# Side-chain recognition between a minibinder and an antirepressor protein

The target was an antirepressor protein C-terminal domain-containing protein from Nostocaceae.

Target sequence: MTENIANVDLTPTKIALRLSESVNSRVSNRQVNQLLEQLGLQKKLKSRKGKSKWQLTEKGQKYGRVYLVTNTNGNWSGNQIKWSEEVINLLQQEPTRLTA

Starting minibinder: SDDEIFMRMYGSKRARRRAAKRLLRRALRKGKASKKFIRFLRELRRKAGRMSTKDFIRLHDFARDHVNQLPGPDDDD

Computed backbone of the complex, before any changes:
Amino acid sequence: MTENIANVDLTPTKIALRLSESVNSRVSNRQVNQLLEQLGLQKKLKSRKGKSKWQLTEKGQKYGRVYLVTNTNGNWSGNQIKWSEEVINLLQQEPTRLTA
Amino acid sequence: SDDEIFMRMYGSKRARRRAAKRLLRRALRKGKASKKFIRFLRELRRKAGRMSTKDFIRLHDFARDHVNQLPGPDDDD
């Protein structure tokens, strides 16, 4: 079964590296998350404590999956969204200021 | 490939320790990270030289993403 899950290993940092190489300019992790939000693939969820988290949208579930990350001693965990290779193509198609 | 770049970037104990130290410093400068998360970052710094490069990349990348989500004006680089 080969759907959207065959290579869901890209973090915002890895995406930033891919885009930086593609546009021959520095693309930051923050810019990647903003682009993913602009495409409607994730949204910023704010808590009462003023913290924000990225949450996958229904559209984003076609391209990303949420993973639980736990430290090696098991006392802290949090969610991280990882993205499929397909997301690179989407990000390269949308107009954005990837270069100055 | 991406994996080769990160394996090279964090391949030495010194590189992993420096990266963890920088991330902890960034989190402390923002001042909005929870006490529990700061403890996680201190543990990551303390163990950076003793964990595998793959484990470090996974935890550090997650932690970096979390720091970047904290409120504040700091650049995520």
């Amino acid at each position: 079964m080969t759907e959207n899950i065959a290579n869901v290993d890209l973090t915002p940092t890895k995406i930033a590296l891919r885009l930086s190489e593609s546009v021959n300019s520095r693309v930051s992790n923050r810019q990647v998350n903003q682009l993913l939000e602009q495409l409607g693939l994730q949204k910023k969820l704010k808590s009462r404590k003023g913290k924000s988290k990225w949450q996958l949208t229904e559209k984003g579930q076609k391209y990303g999956r949420v993973y639980l990350v736990t430290n090696t001693n098991g006392n802290w965990s949090g969610n991280q969204i990882k993205w499929s290779e397909e997301v690179i193509n989407l990000l390269q198609q949308e107009p954005t200021r990837l270069t100055a | 490939s991406d994996d080769e770049i990160f394996m090279r970037m964090y391949g030495s104990k010194r590189a992993r320790r420096r990266a963890a130290k920088r991330l902890l410093r960034r989190a402390l400068r923002k001042g909005k990270a929870s006490k529990k998360f700061i403890r996680f970052l201190r543990e990551l710094r303390r163990k950076a030289g003793r964990m595998s490069t793959k484990d470090f990349i996974r935890l550090h990348d997650f932690a970096r993403d979390h720091v970047n989500q904290l409120p504040g004006p700091d650049d995520d680089d």

All structures and effects on binding described here were predicted from computer-built interfaces, and none was measured.

## Helix 4 and the acidic tail

The first candidate, F62T, ranked level with the starting design, which remained the baseline. In helix 4 of the binder, Phe62 had rested against the target's Val69, Trp76, Gly78 and Gln80. Threonine lost touch with Gly78 but kept the other partners and formed a hydrogen bond to Gln80. That polar contact may have made up for the smaller packing surface.

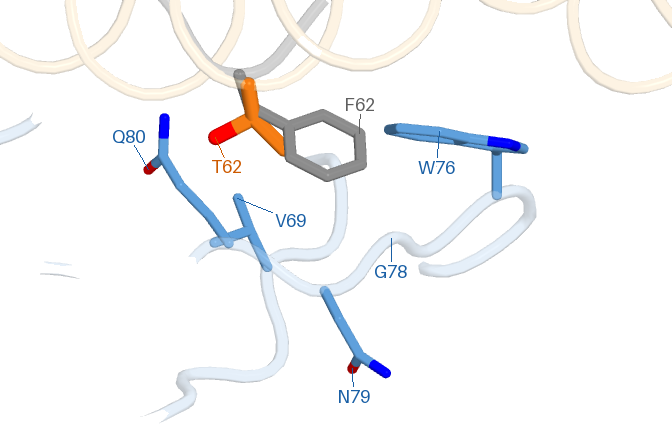
F62T is shown near target Val69, Trp76 and Gln80, with the old side chain gray, the new one orange and target residues blue. Dashes in these pictures mark polar contacts in a single prediction; the text goes by what most predictions agree on, which may be fewer bonds.

D77E, at the tip of the binder's tail, also left the ranking unchanged and was not kept. Asp77 had formed a salt bridge with target Arg26. Glutamate carries the same charge on a longer arm, but it could not be placed reliably, so the fate of the bridge was uncertain.

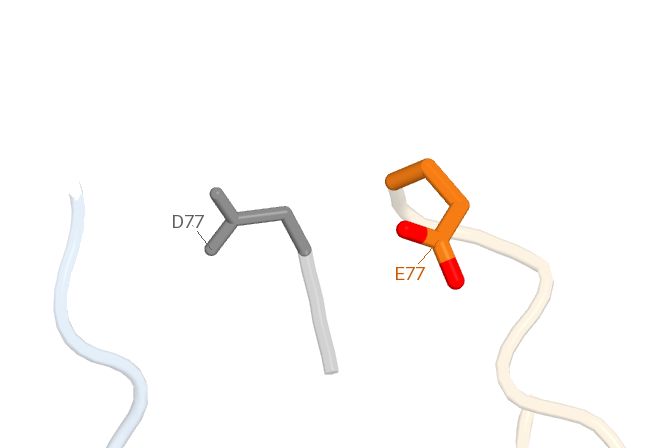
D77E is shown with the old binder laid onto the new pose and no target residue near enough to draw.

## Helix 1 and the target's helical face

With F6D, the design ranked lower than the baseline. Phe6, in the binder's first helix, had lain against Thr13, Lys14 and Leu17 of a target helix. The aspartate had no dependable modelled position. A short, charged group was probably a poor substitute on a surface formed by leucine and the hydrocarbon parts of threonine and lysine.

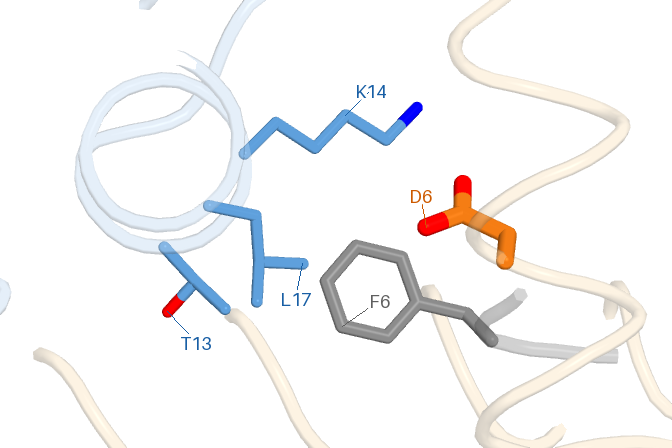
F6D is shown beside target Thr13, Lys14 and Leu17.

## Helices 3 and 4 and the adjoining tail

D65N underperformed in silico and was set aside. Asp65 of binder helix 4 had packed against target Pro12, whereas the placement of the asparagine was unresolved. Because the two side chains are close in size, the loss of charge or the altered hydrogen bonding may have mattered, though the proline contact did not explain why.

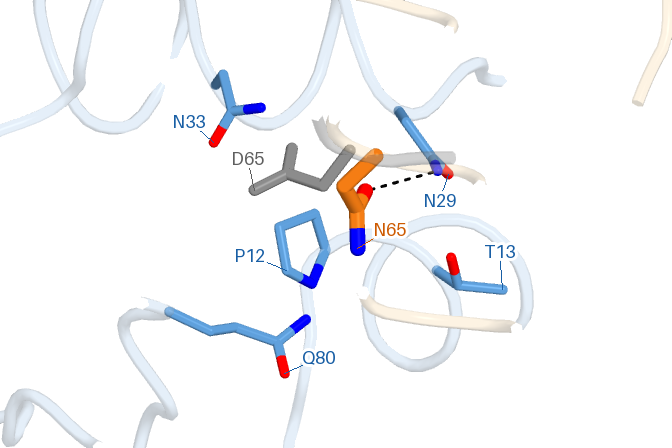
D65N is shown among target Pro12, Thr13, Asn29, Asn33 and Gln80.

The tail mutation D75E made no appreciable difference, and the baseline stood. Neither aspartate nor glutamate engaged the target consistently at this position. The neighbouring binder residue Asp74 lost its backbone hydrogen bond to target Arg30, apparently at little cost.

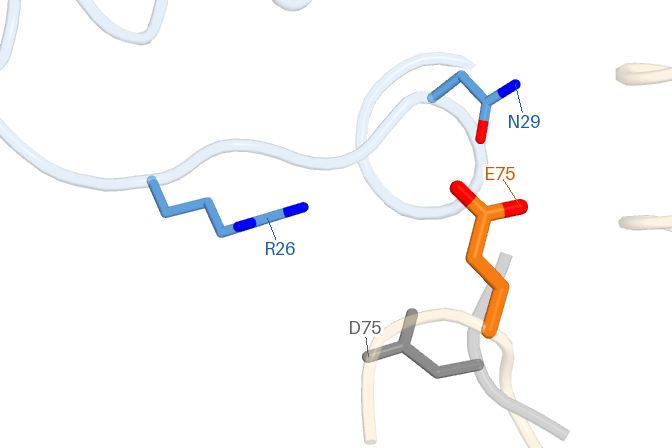
D75E is shown with target Arg26 and Asn29.

The double mutant E43D/F62P ranked alongside the baseline and was not adopted. Glu43 of binder helix 3 had hydrogen-bonded to target Asn71 and Asn73, which the shorter aspartate scarcely reached. Proline at position 62 still met target Val69 and Gln80 but gave up Trp76 and Gly78, while binder Asp61 gained a hydrogen bond to Gln80. Gains and losses may have cancelled, but the two mutations could not be judged separately.

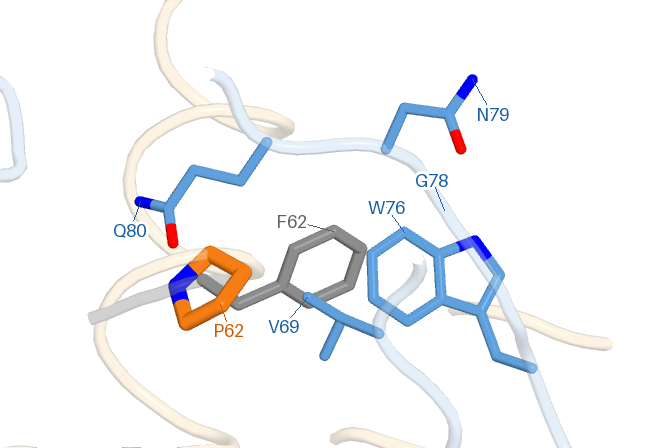
F62P is shown near target Val69, Trp76, Gly78 and Gln80.

F62A ranked higher and became the baseline. Of the phenylalanine's target partners, alanine retained only Val69. Elsewhere, binder Gln69 gained a hydrogen bond to the backbone of target Trp54, and binder Pro71 settled against target Gly50, while the tail's Asp74 lost its backbone bond to target Arg30. Alanine favors helices, and the benefit may have come from the way helix 4 and the following loop were seated, since local packing had diminished.

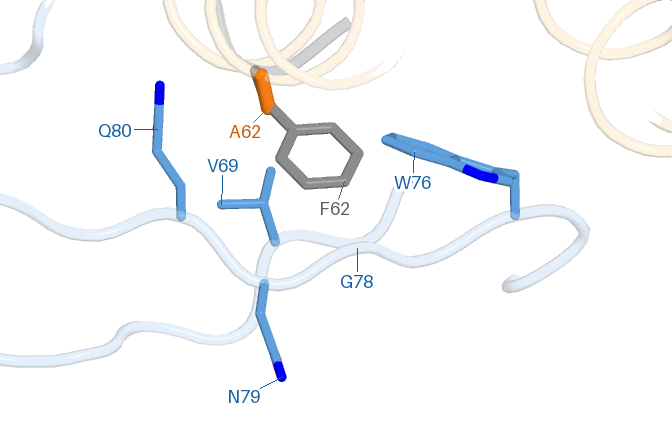
F62A is shown facing target Val69, Trp76, Gly78 and Gln80.

## The amino-terminal end of helix 1

D2A tied with the new baseline and was not retained. Binder Asp2 had packed against target Arg18 and formed a salt bridge with it. Alanine instead lay against target Lys14 and Leu17. Exposed salt bridges often contribute little because water competes for both charges, so a small nonpolar contact may have been a fair exchange.

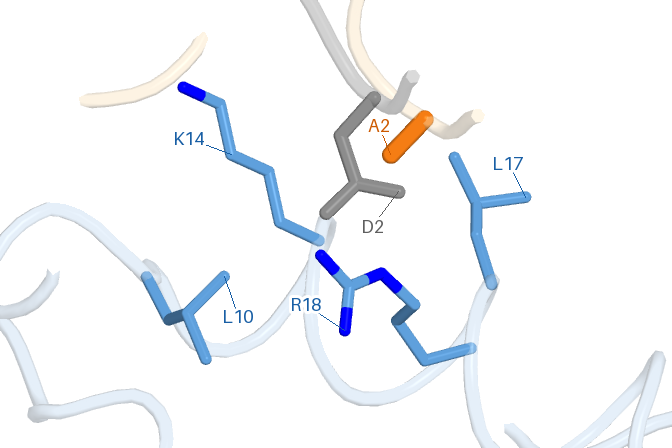
D2A is shown with target Leu10, Lys14, Leu17 and Arg18.

The I5Q candidate outperformed the baseline in silico, and the mutation was carried forward with F62A. Binder Ile5, which had packed against target Leu17 in the starting design, by now only grazed target Glu21. Glutamine made similarly slight contact with Leu17 and Glu21. Positive charges also drew together, with binder Arg26 and Lys30 near target Arg30, and binder Arg64 near target Arg26. A polar residue may suit this rim position, but the contacts did not account for the gain.

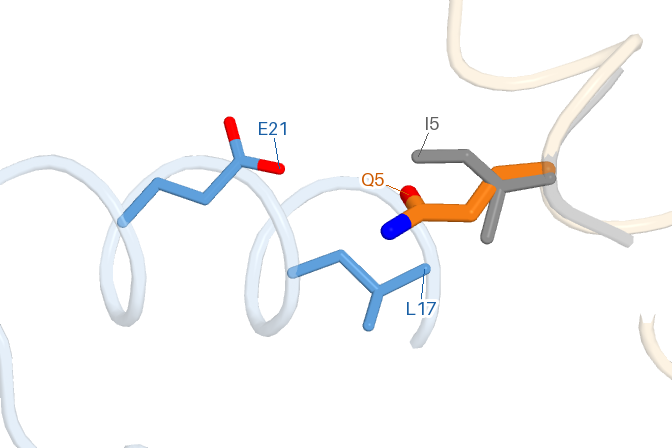
I5Q is shown beside target Leu17 and Glu21.

## The tail's aspartates and the faces of helices 3 and 4

A62T/D76Q ranked far lower and was discarded. In the baseline, binder Ala62 had touched target Val69, and binder Asp76 had formed a salt bridge with target Arg26. Neither new side chain could be located with confidence. Glutamine removed a charge and threonine is less comfortable in a helix than alanine, so either mutation, or both, could have been responsible.

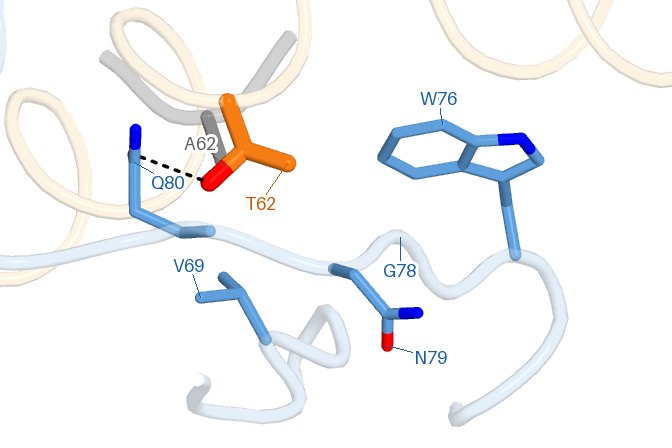
A62T is shown near target Val69, Trp76 and Gln80.

Another pair, E43Y/D75Q, underperformed the baseline in silico. Binder Glu43 had been hydrogen-bonded to target Asn73 and Asn75, whereas tyrosine simply leaned on target Asn71. Binder Asp75 had by this stage engaged target Arg30 through a salt bridge and a backbone hydrogen bond, but glutamine only brushed it. These polar losses, which could not be weighed separately, seemingly outweighed a new hydrogen bond from binder Gln5 to target Glu21 and some relief of like-charge crowding.

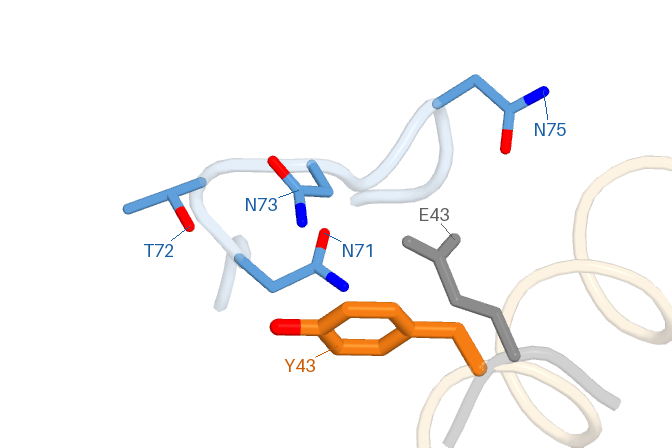
E43Y is shown with target Asn71, Thr72, Asn73 and Asn75.

On its own, D75W ranked far lower than the baseline. Tryptophan gave up the aspartate's salt bridge and backbone bond to target Arg30 and found no lasting partner. Hydrogen bonds from binder Arg58 to the backbone of target Thr70, and from the backbone of binder Asp77 to target Arg26, also disappeared. A bulky, uncharged ring may have unsettled the tail along this basic patch, with effects reaching into helix 4.

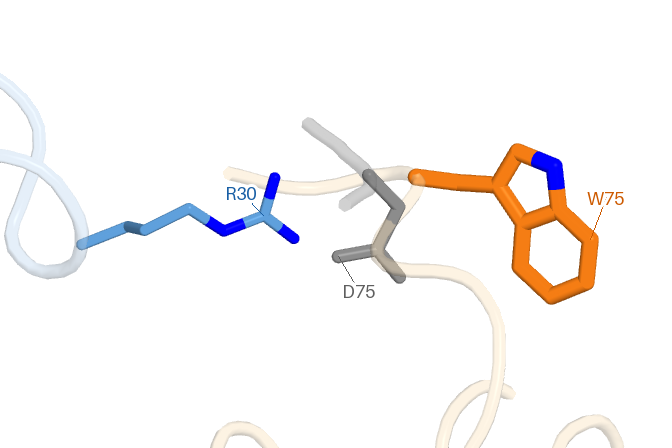
D75W is shown next to target Arg30.

Q69E, in binder helix 4, ranked lower and was dropped. Gln69 had packed against target Trp54 and hydrogen-bonded to its backbone. Glutamate kept the packing, formed a salt bridge with target Lys44 and hydrogen-bonded to target Ser52 and Trp54, while binder Asp65 gained bonds to target Asn29 and Gln80. However, binder Arg58 lost its bond to target Thr70, and binder Asp75 released target Arg30. The attractive local chemistry may have come at the expense of the fit elsewhere.

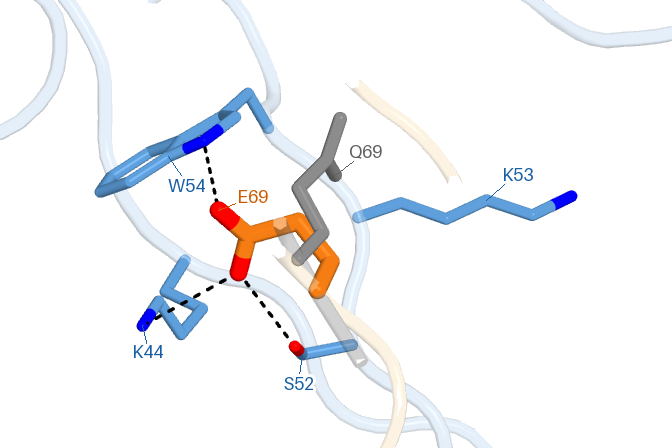
Q69E is shown among target Lys44, Ser52, Lys53 and Trp54.

A62Y was neutral in the ranking, so alanine stayed. Tyrosine reached beyond target Val69 to Trp76, Gly78 and Gln80, and hydrogen-bonded to Trp76. Meanwhile, binder Lys36 and Glu43 lost their contacts with target Asn75, perhaps offsetting the extra packing. Since a large ring could match alanine here, small size alone did not explain the earlier gain from F62A.

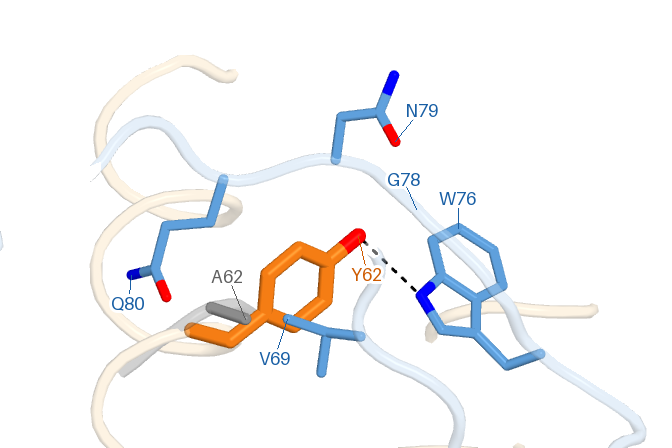
A62Y is shown facing target Val69, Trp76, Gly78 and Gln80.

## Helix 1 beside target Lys14 and Leu17

D2A/F6L ranked far higher, and both mutations entered the baseline. Binder Ala2 gave up the salt bridge to target Arg18 but packed against Lys14, Leu17 and Arg18. Binder Leu6 kept the phenylalanine's contacts with target Lys14 and Leu17 and left Thr13, which gained a hydrogen bond from binder Arg64. Target Arg30 lost both its like-charged neighbour, binder Lys30, and its salt bridge to binder Asp75.

The two aliphatic side chains plausibly fitted the target helix better. D2A alone had been neutral on an earlier baseline, which pointed to leucine or to the combination, but F6L was never tested separately.

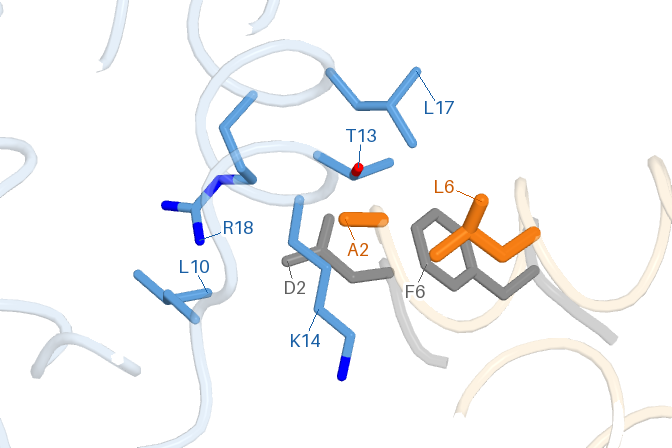
D2A/F6L is shown with target Leu10, Thr13, Lys14, Leu17 and Arg18.

## The target's asparagine-rich loop and binder helix 4

E43Q/L59I ranked about even with the baseline and was not taken up. Glutamine at binder position 43 preserved the hydrogen bond to target Asn73, suggesting that this bond needed no charge. Binder Leu59 had rested on target Asn71, whereas isoleucine made no persistent contact, a loss that was tolerated in this pairing.

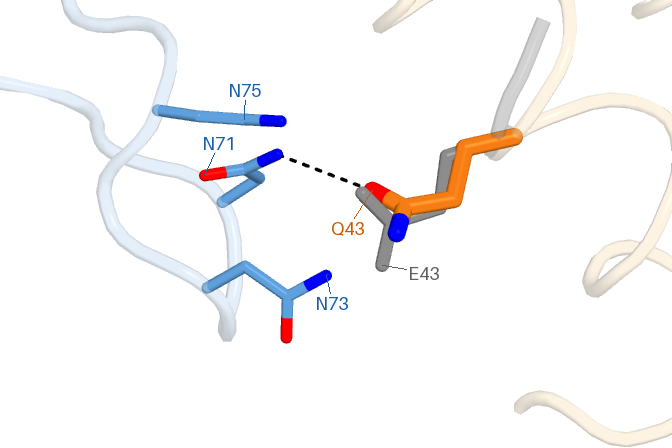
E43Q is shown near target Asn71, Asn73 and Asn75.

The helix 4 pair R58E/R64L underperformed in silico, leaving the baseline intact. Binder Arg58 had only skimmed target Val69 and Thr70, and glutamate formed a salt bridge with target Lys82. Leucine at binder position 64 removed a positive charge near target Arg26, but forfeited the hydrogen bond to target Thr13 and hardly reached Asn29. Target Gln80 exchanged its bond to binder Asp61 for contacts with Ala62, and binder Asp65 bonded to target Asn33. The rearranged polar network may have been less favorable, although neither mutation could be singled out.

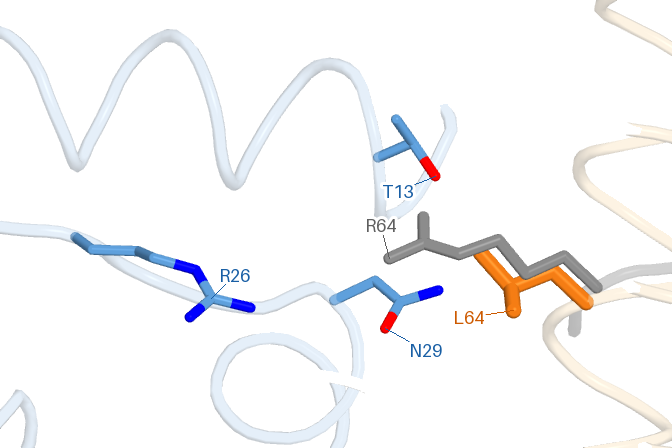
R64L is shown with target Thr13, Arg26 and Asn29.

## The interface as a whole

The best design carried D2A/I5Q/F6L/F62A and ranked far higher than the start, with a confidently predicted interface.

Final minibinder: SADEQLMRMYGSKRARRRAAKRLLRRALRKGKASKKFIRFLRELRRKAGRMSTKDFIRLHDAARDHVNQLPGPDDDD

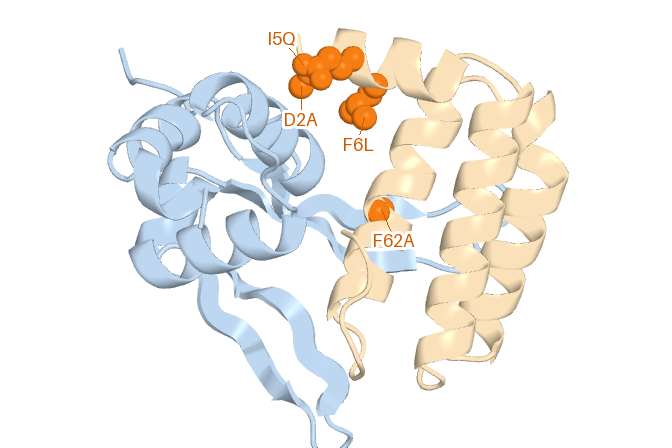
The whole final complex is shown with the target pale blue, the binder pale orange and side chains that differ from the start as orange spheres.

Against the target's Lys14, Leu17 and Arg18, the predictions favored alanine at binder position 2 together with leucine at 6, with glutamine at 5 reaching target Glu21. Target Trp76 was flanked by binder Lys36, Phe37, Phe40 and His66, a largely aromatic group that was never varied. At binder position 43, glutamate or glutamine could supply the hydrogen bond to target Asn73.

In helix 4, the favored arrangement placed alanine at 62 against target Val69, although tyrosine did about as well. Around it lay the polar Asp61, Arg64 and Asp65, which between them bonded to target Thr11, Thr13 and Gln80, while binder Gln69 rested on target Trp54. Beside target Arg26 and Arg30, the predictions preferred an acidic tail, even though its individual salt bridges came and went.

The predictions disfavored aspartate at binder position 6, asparagine at 65, glutamate at 69 and especially tryptophan at 75. They also weighed against the pairs that removed a tail charge or replaced both Arg58 and Arg64. Extra contacts at a mutated residue were no guarantee of stronger predicted binding, so each side chain had to be judged by its effect on the whole interface.